Student: The target is a PIN domain-containing protein from Balneolaceae, possibly just one domain of it: MSGNILADTSLLVNFFNGVEIANKVMEGQHIWVSCITEIELLSYSNLSEDEEKLIQSFLDKCSIVELSPAIRKVAIDIRKTQNLKVPDSIIAATSEHIGFPLVTMDSDFEKLPDIDLILLEY

The starting design is an 88-residue minibinder: MTAEEYKKKLLEKTKGMTPSQVQAFIVAEAVDVVSAYKKGEITEEEAEELAEVFEEVLSLYPIDKGDFTVRKGDGPIPFSFKKSKNNQ

The two are predicted to dock like this:
Amino acid sequence: MSGNILADTSLLVNFFNGVEIANKVMEGQHIWVSCITEIELLSYSNLSEDEEKLIQSFLDKCSIVELSPAIRKVAIDIRKTQNLKVPDSIIAATSEHIGFPLVTMDSDFEKLPDIDLILLEY
Amino acid sequence: MTAEEYKKKLLEKTKGMTPSQVQAFIVAEAVDVVSAYKKGEITEEEAEELAEVFEEVLSLYPIDKGDFTVRKGDGPIPFSFKKSKNNQ
């Protein structure tokens, strides 16, 4: 409850794999995710039934941001100006629109000018 | 350092930041608190007291959020969220 972060797929995969820095940054926080991240986590190949239940129990604690027209507009601009893939553009746009820092382990976000980025390294 | 002294330190360091920048700064401070808790240097109760200081500082920098639709979650991730039996 210290604050609010937008977590992307890279951070959450490392969190589920028990990576120490991912655990430290997420525990005690209100976690926000894009609906794109929800899709990516639940569609990850070779998930067991137990893994899917764990991911769903985690997502039930999270605030999941839907893809609104306003976020789509921002994502279009990010994709055009920064040459990010569509999923990453939506995640970045979500962070910018809701005003919470994006916490990620993916350095592709490092070039973005209009979000507050927390880039973690293993 | 007392909770009140720590709050003063945080207010000094966040002076001039935007609300989004304050959010990011507080996340970094919270990582240090979680690290201290995991090392046994502070208790869970002490970590919760420091988390209250973070909330107080954040309340002074409200975010002017745009309109968005959210499925609200149950609350923050607990310090000891249990993962799968395979360490996921």
């Amino acid at each position: 409850m210290s604050g609010n972060i937008l977590a992307d797929t890279s951070l959450l995969v490392n969190f589920f794999n028990g990576v120490e820095i991912a655990n430290k940054v997420m525990e005690g926080q209100h976690i926000w995710v894009s609906c794109i991240t929800e899709i990516e986590l639940l569609s990850y190949s070779n998930l067991s039934e137990d893994e899917e239940k764990l991911i769903q129990s985690f997502l039930d604690k999270c605030s999941i941001v839907e893809l609104s027209p306003a976020i789509r507009k921002v994502a279009i601009d990010i994709r055009k100006t920064q040459n990010l893939k569509v999923p990453d553009s939506i995640i970045a746009a979500t962070s910018e629109h809701i005003g919470f820092p994006l916490v990620t382990m993916d350095s592709d976000f490092e070039k973005l000018p209009d979000i507050d980025l927390i880039l973690l390294e293993y | 350092m007392t909770a009140e002294e720590y709050k003063k330190k945080l207010l000094e360091k966040t002076k001039g930041m935007t609300p989004s920048q304050v959010q990011a700064f507080i996340v970094a401070e919270a990582v240090d608190v979680v690290s201290a808790y995991k090392k046994g240097e502070i208790t869970e109760e002490e970590a919760e007291e420091l988390a209250e200081v973070f909330e107080e500082v954040l309340s002074l920098y409200p975010i002017d959020k745009g309109d968005f639709t959210v499925r609200k979650g149950d609350g923050p991730i607990p310090f000891s969220f249990k993962k799968s039996k395979n360490n996921q």

How does it sit on the target?

Tutor: It has no reliable placement, so there are no contacts to describe. None of these binders was made or assayed; structures and binding effects alike are predictions.

Student: The first step makes two replacements in the binder, K13->E in helix 1 and I77->K in a loop. What happens?

Tutor: Predicted binding is reduced. One reverses a charge and the other adds one, but neither design docks convincingly, so the cause is unclear.

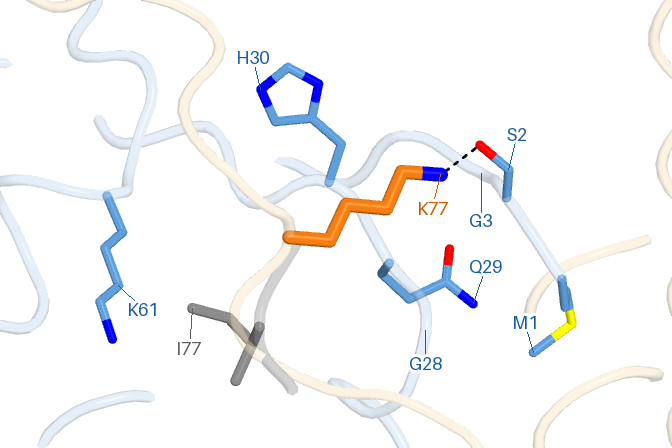
I77->K near target Q29, H30 and K61, with the old side chain gray, the new one orange and target residues blue. Here and below, any dashes link polar atoms that lie close in one sampled model; the description keeps to bonds found in a majority of the models.

Student: What about pairing I77->K with another loop replacement, T69->P?

Tutor: That is also expected to hurt. The placement stays uncertain, and neither replacement can be blamed alone.

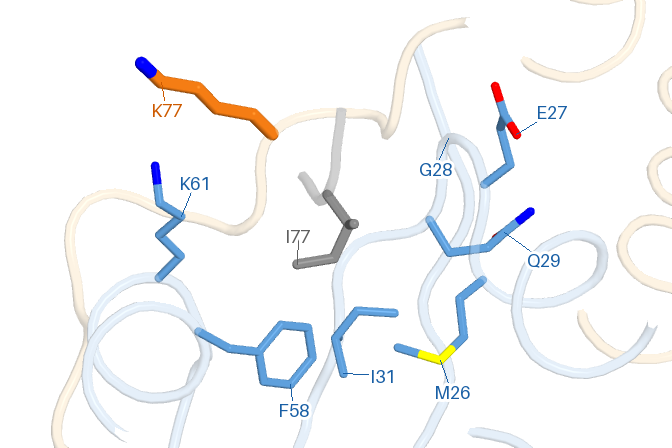
I77->K with target I31, F58 and K61.

Student: And G75->P, in the loop?

Tutor: It reduces predicted binding. Proline restricts a backbone that glycine leaves flexible, though no dependable contacts link that to the result.

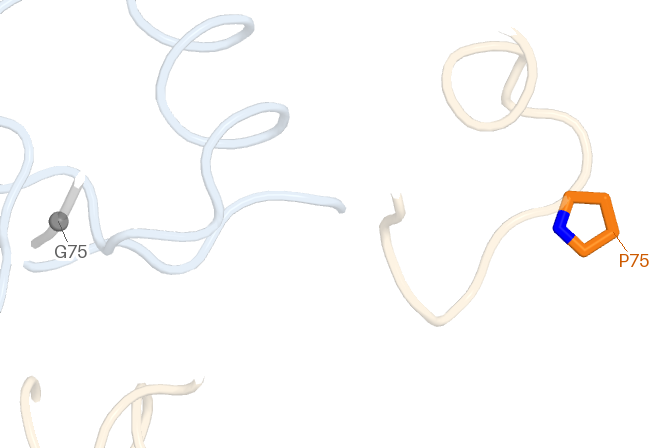
G75->P, with the old binder laid onto the new pose.

Student: S35->V, in helix 2?

Tutor: This is expected to hurt. A small polar side chain becomes branched and nonpolar, and the binder still does not settle.

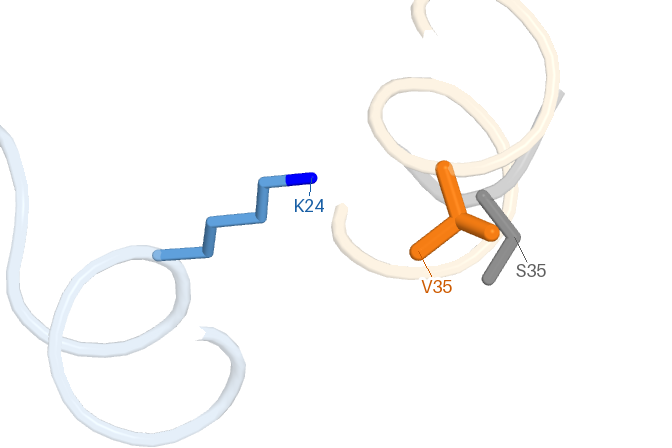
S35->V near target K24, with the old binder overlaid on the new pose.

Student: How about A24->I in helix 2 with P76->D in the loop?

Tutor: Predicted binding is reduced. The helix gains bulk and the loop a charge, with no trustworthy pose to interpret.

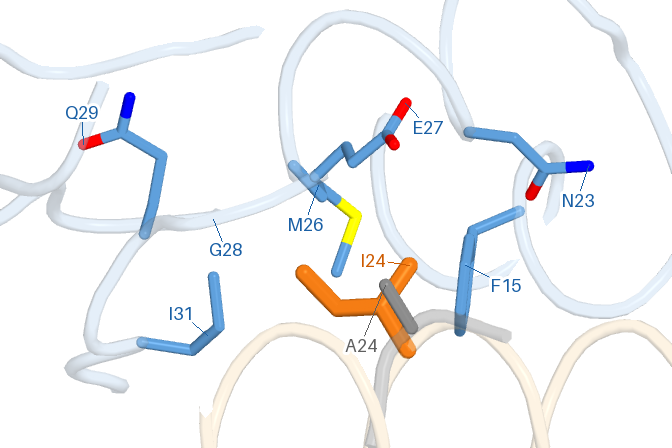
A24->I near target F15, M26 and E27, with the old binder overlaid on the new pose.

Student: V27->I in helix 2, plus K85->P near the chain's end?

Tutor: The pair is expected to hurt. It enlarges a nonpolar side chain and stiffens the tail, but docking remains unresolved.

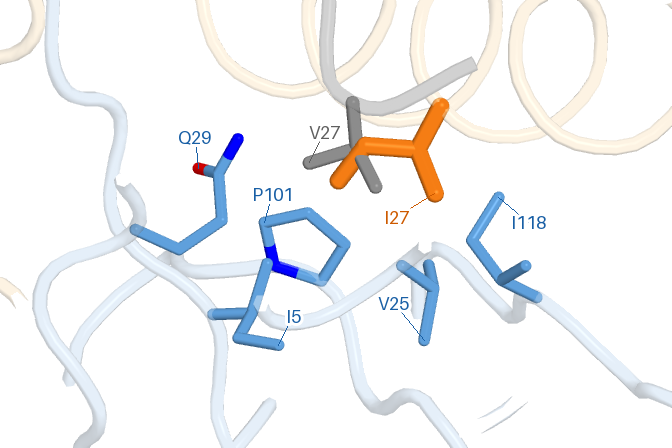
V27->I with target I5, P101 and I118.

Student: And V27->G with the loop replacement K82->Q?

Tutor: Again, predicted binding is reduced. Glycine tends to destabilize helices, though that is only a possible cause. The starting design remains the running best.

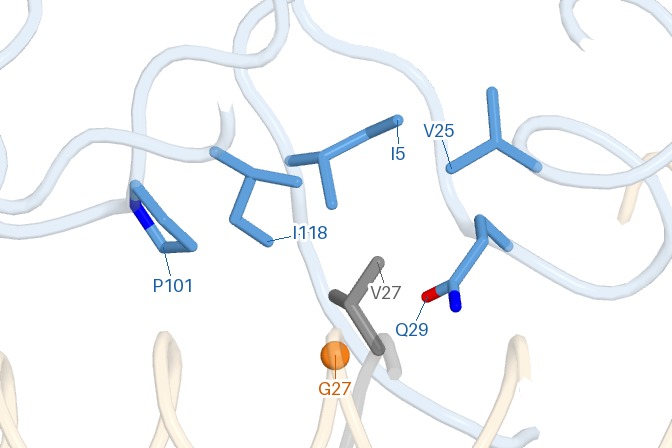
V27->G with target I5, P101 and I118.

Student: What about K38->L in helix 2 with K65->Y in the loop?

Tutor: Predicted binding is greatly improved, and this becomes the running best. The binder now has a defined pose. Its L38 rests against target E20 and I21, while its Y65 hydrogen-bonds to target N4 and lies against target W32 and F100. These partly nonpolar surfaces plausibly suit leucine and an aromatic ring better than charged lysines, but the two replacements share the credit.

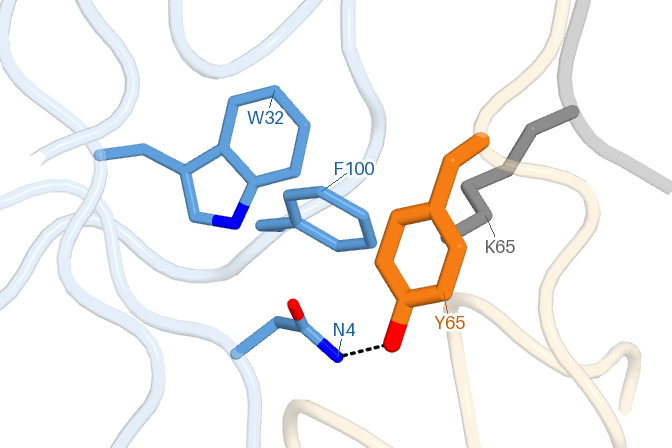
K65->Y with target N4, W32 and F100, the old binder overlaid on the new pose.

Student: Keeping those, what do A28->E in helix 2 and I77->H do?

Tutor: They are expected to hurt. Position 28 only grazes target I118 either way. Binder I77 nestles against target I31, F58, K61 and C62, with a backbone hydrogen bond to target Q29. Histidine keeps only the K61 contact, suggesting a poorer fit to that largely hydrophobic patch.

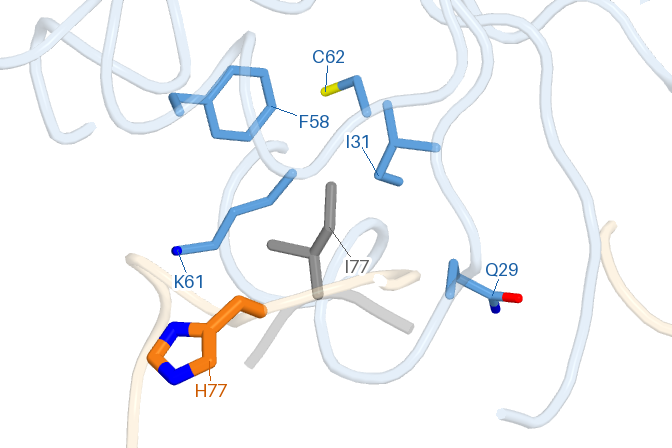
I77->H with target Q29, I31, F58, K61 and C62.

Student: P76->I alone?

Tutor: Predicted binding is sharply reduced. Proline leans on target H30, whereas with isoleucine the binder loses its reliable placement. The proline ring may help shape the loop.

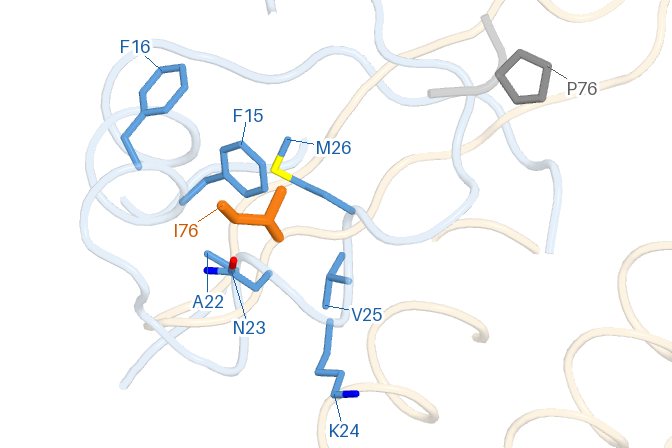
P76->I near target F15, N23 and M26, with the variant laid onto the earlier pose.

Student: F54->Q in helix 3, together with P76->D?

Tutor: That step reduces predicted binding. Binder F54 touches target M1, and glutamine makes no lasting contact. Position 76 trades target H30 for M1, and binder Q23 gains target F100. Losing either the aromatic ring or the proline could be responsible.

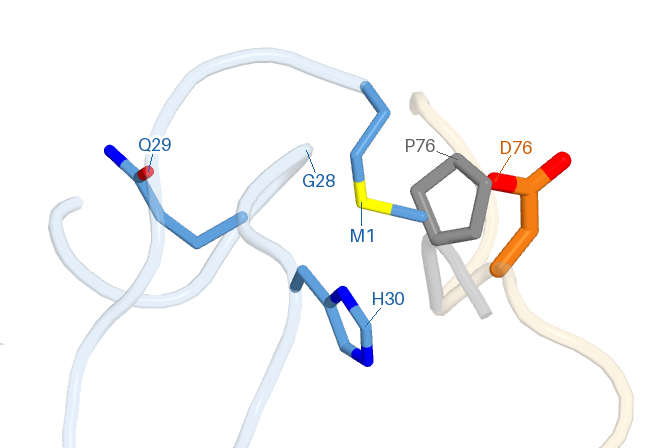
P76->D with target M1, Q29 and H30.

Student: And F54->V by itself?

Tutor: It too is expected to hurt. Valine still reaches target M1, but perhaps covers it less well. Elsewhere, binder Q23 gains target F100 while binder A24 loses target P101.

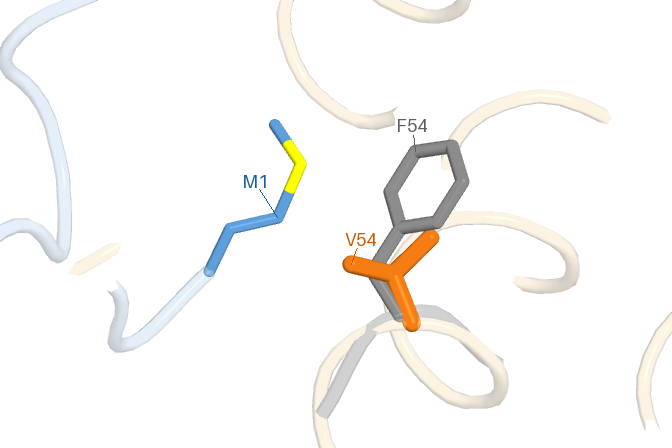
F54->V beside target M1.

Student: What about G75->Q and F79->N, both in the loop?

Tutor: Predicted binding is essentially unchanged, so neither is kept. Position 75 only brushes the target before and after. Asparagine gives up the phenylalanine's contacts with target F15 and E27, so those may matter little, unless the other replacement compensates.

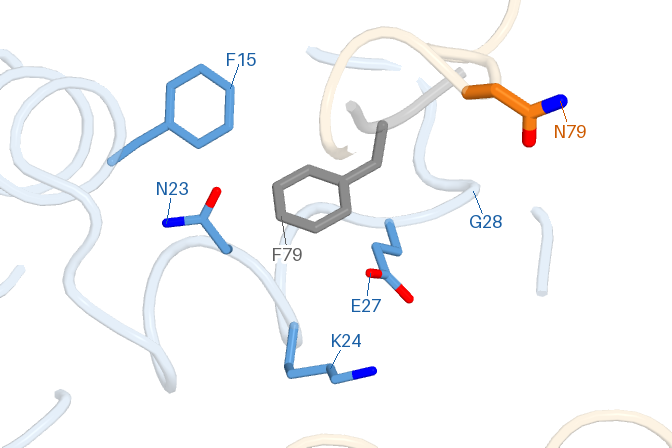
F79->N near target F15 and E27.

Student: V31->L, in helix 2?

Tutor: This is expected to hurt badly. Valine fits against target V25 and L120, and with leucine the pose becomes uncertain. Both are hydrophobic, so size or shape is the likely problem.

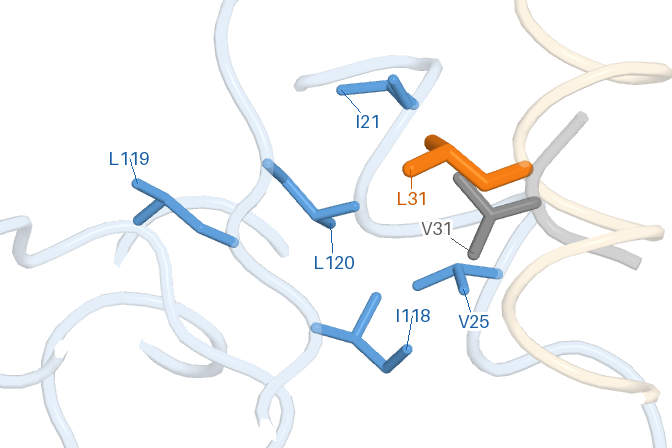
V31->L with target V25, I118 and L120.

Student: And T69->P on its own?

Tutor: Predicted binding is improved, giving a new running best. Threonine lies against target E66 and shares a backbone hydrogen bond with it. Proline keeps that bond, as its carbonyl can still accept one, and meets target V65 and S68. Binder Q23 also gains target F100, while binder P76 leaves target H30. Proline may hold the loop in a suitable shape. Its earlier appearance included I77->K and lacked binder L38 and Y65, so context appears to matter.

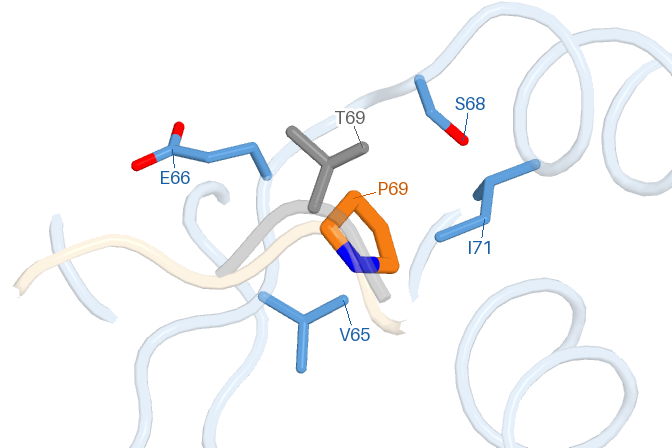
T69->P with target V65, E66 and S68.

Student: On that design, what does I77->A do?

Tutor: It reduces predicted binding. Here isoleucine only skims target K61 and S63, and alanine has no stable contact. Binder P69 and V70 gain contacts, while binder F68 loses target F100. The small local loss explains little, though the loop's rearrangement may contribute.

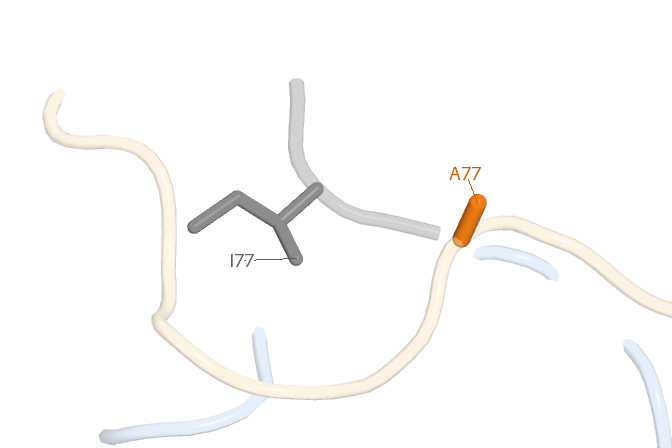
I77->A, with the old binder laid onto the new pose.

Student: F54->L with the loop replacement R71->V?

Tutor: Together they are expected to hurt. Leucine still touches target M1. Valine keeps the backbone hydrogen bond to target I64 but loses arginine's salt bridges to target E38 and E66, and the pose shifts. The missing positive charge is a plausible cause, though this step does not isolate it.

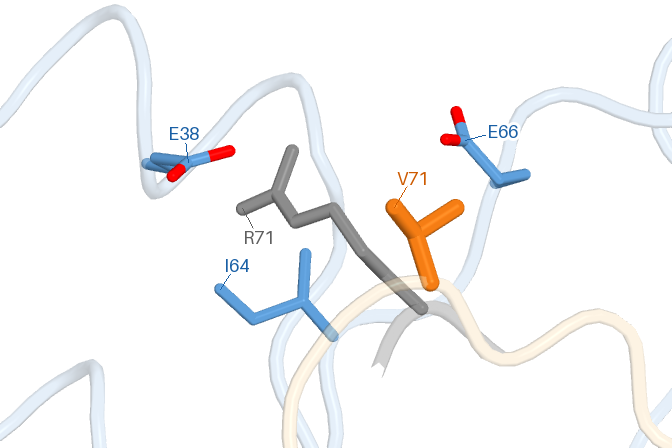
R71->V with target E38, I64 and E66.

Student: What about Q23->N and A24->S in helix 2?

Tutor: They are expected to help, and both are kept. Serine retains alanine's contacts with target P101 and D116 and adds a hydrogen bond to D116. Asparagine keeps glutamine's bond to the backbone of target N4, but loses the side-chain bond and the contact with target F100. Binder I26 gains target M1, while binder S20 and V31 lose packing against target G99 and L120, respectively. The new hydroxyl bond may outweigh those losses, but neither replacement appears alone.

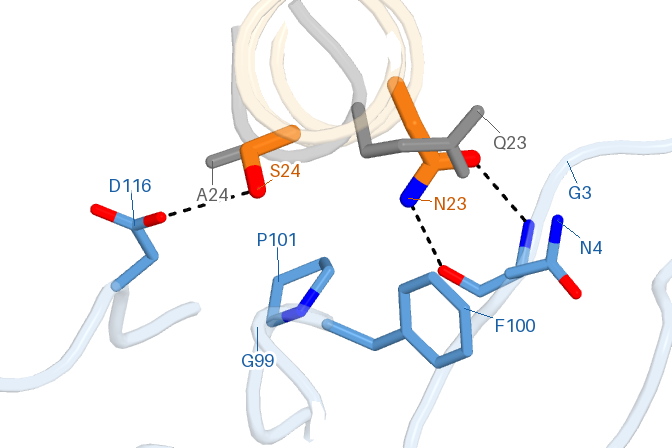
Q23->N and A24->S with target N4, F100, P101 and D116.

Student: Which design is best overall?

Tutor: That one, carrying Q23->N, A24->S, K38->L, K65->Y and T69->P. Its predicted binding is greatly improved over the start, and its modelled interface is confident.

Its sequence is: MTAEEYKKKLLEKTKGMTPSQVNSFIVAEAVDVVSAYLKGEITEEEAEELAEVFEEVLSLYPIDYGDFPVRKGDGPIPFSFKKSKNNQ

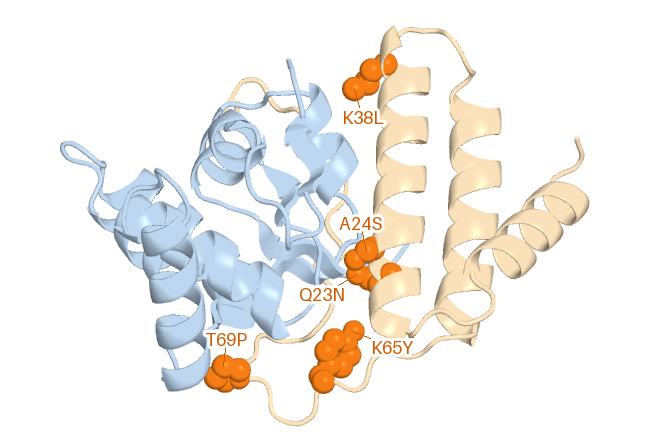
The final complex, with the target pale blue, the binder pale orange and side chains that differ from the start as orange spheres.

Student: So what does this target want from a binder?

Tutor: The predictions favor a mostly nonpolar helix face alongside a loop that pairs with the target's backbone. On helix 2, binder V27, V31, V34 and L38 cover a surface including target I5, I21, V25 and I118, while the short, polar binder N23 and S24 hydrogen-bond to target N4 and D116. On helix 3, phenylalanine is the preferred residue among those tried at 54, against target M1.

In the loop, binder Y65 and F68 bring aromatic rings to target W32 and F100. Binder P69, R71 and G73 make backbone bonds to target E66, I64 and C62, with the arginine also offering a positive charge to target E38. Binder I77 supplies hydrophobic bulk beside target I31 and F58.

The predictions argue most strongly against leucine at binder position 31 and isoleucine at 76. They also disfavor shrinking binder F54 or I77 and, less certainly because those steps involve paired replacements, making either polar or removing the charge at 71.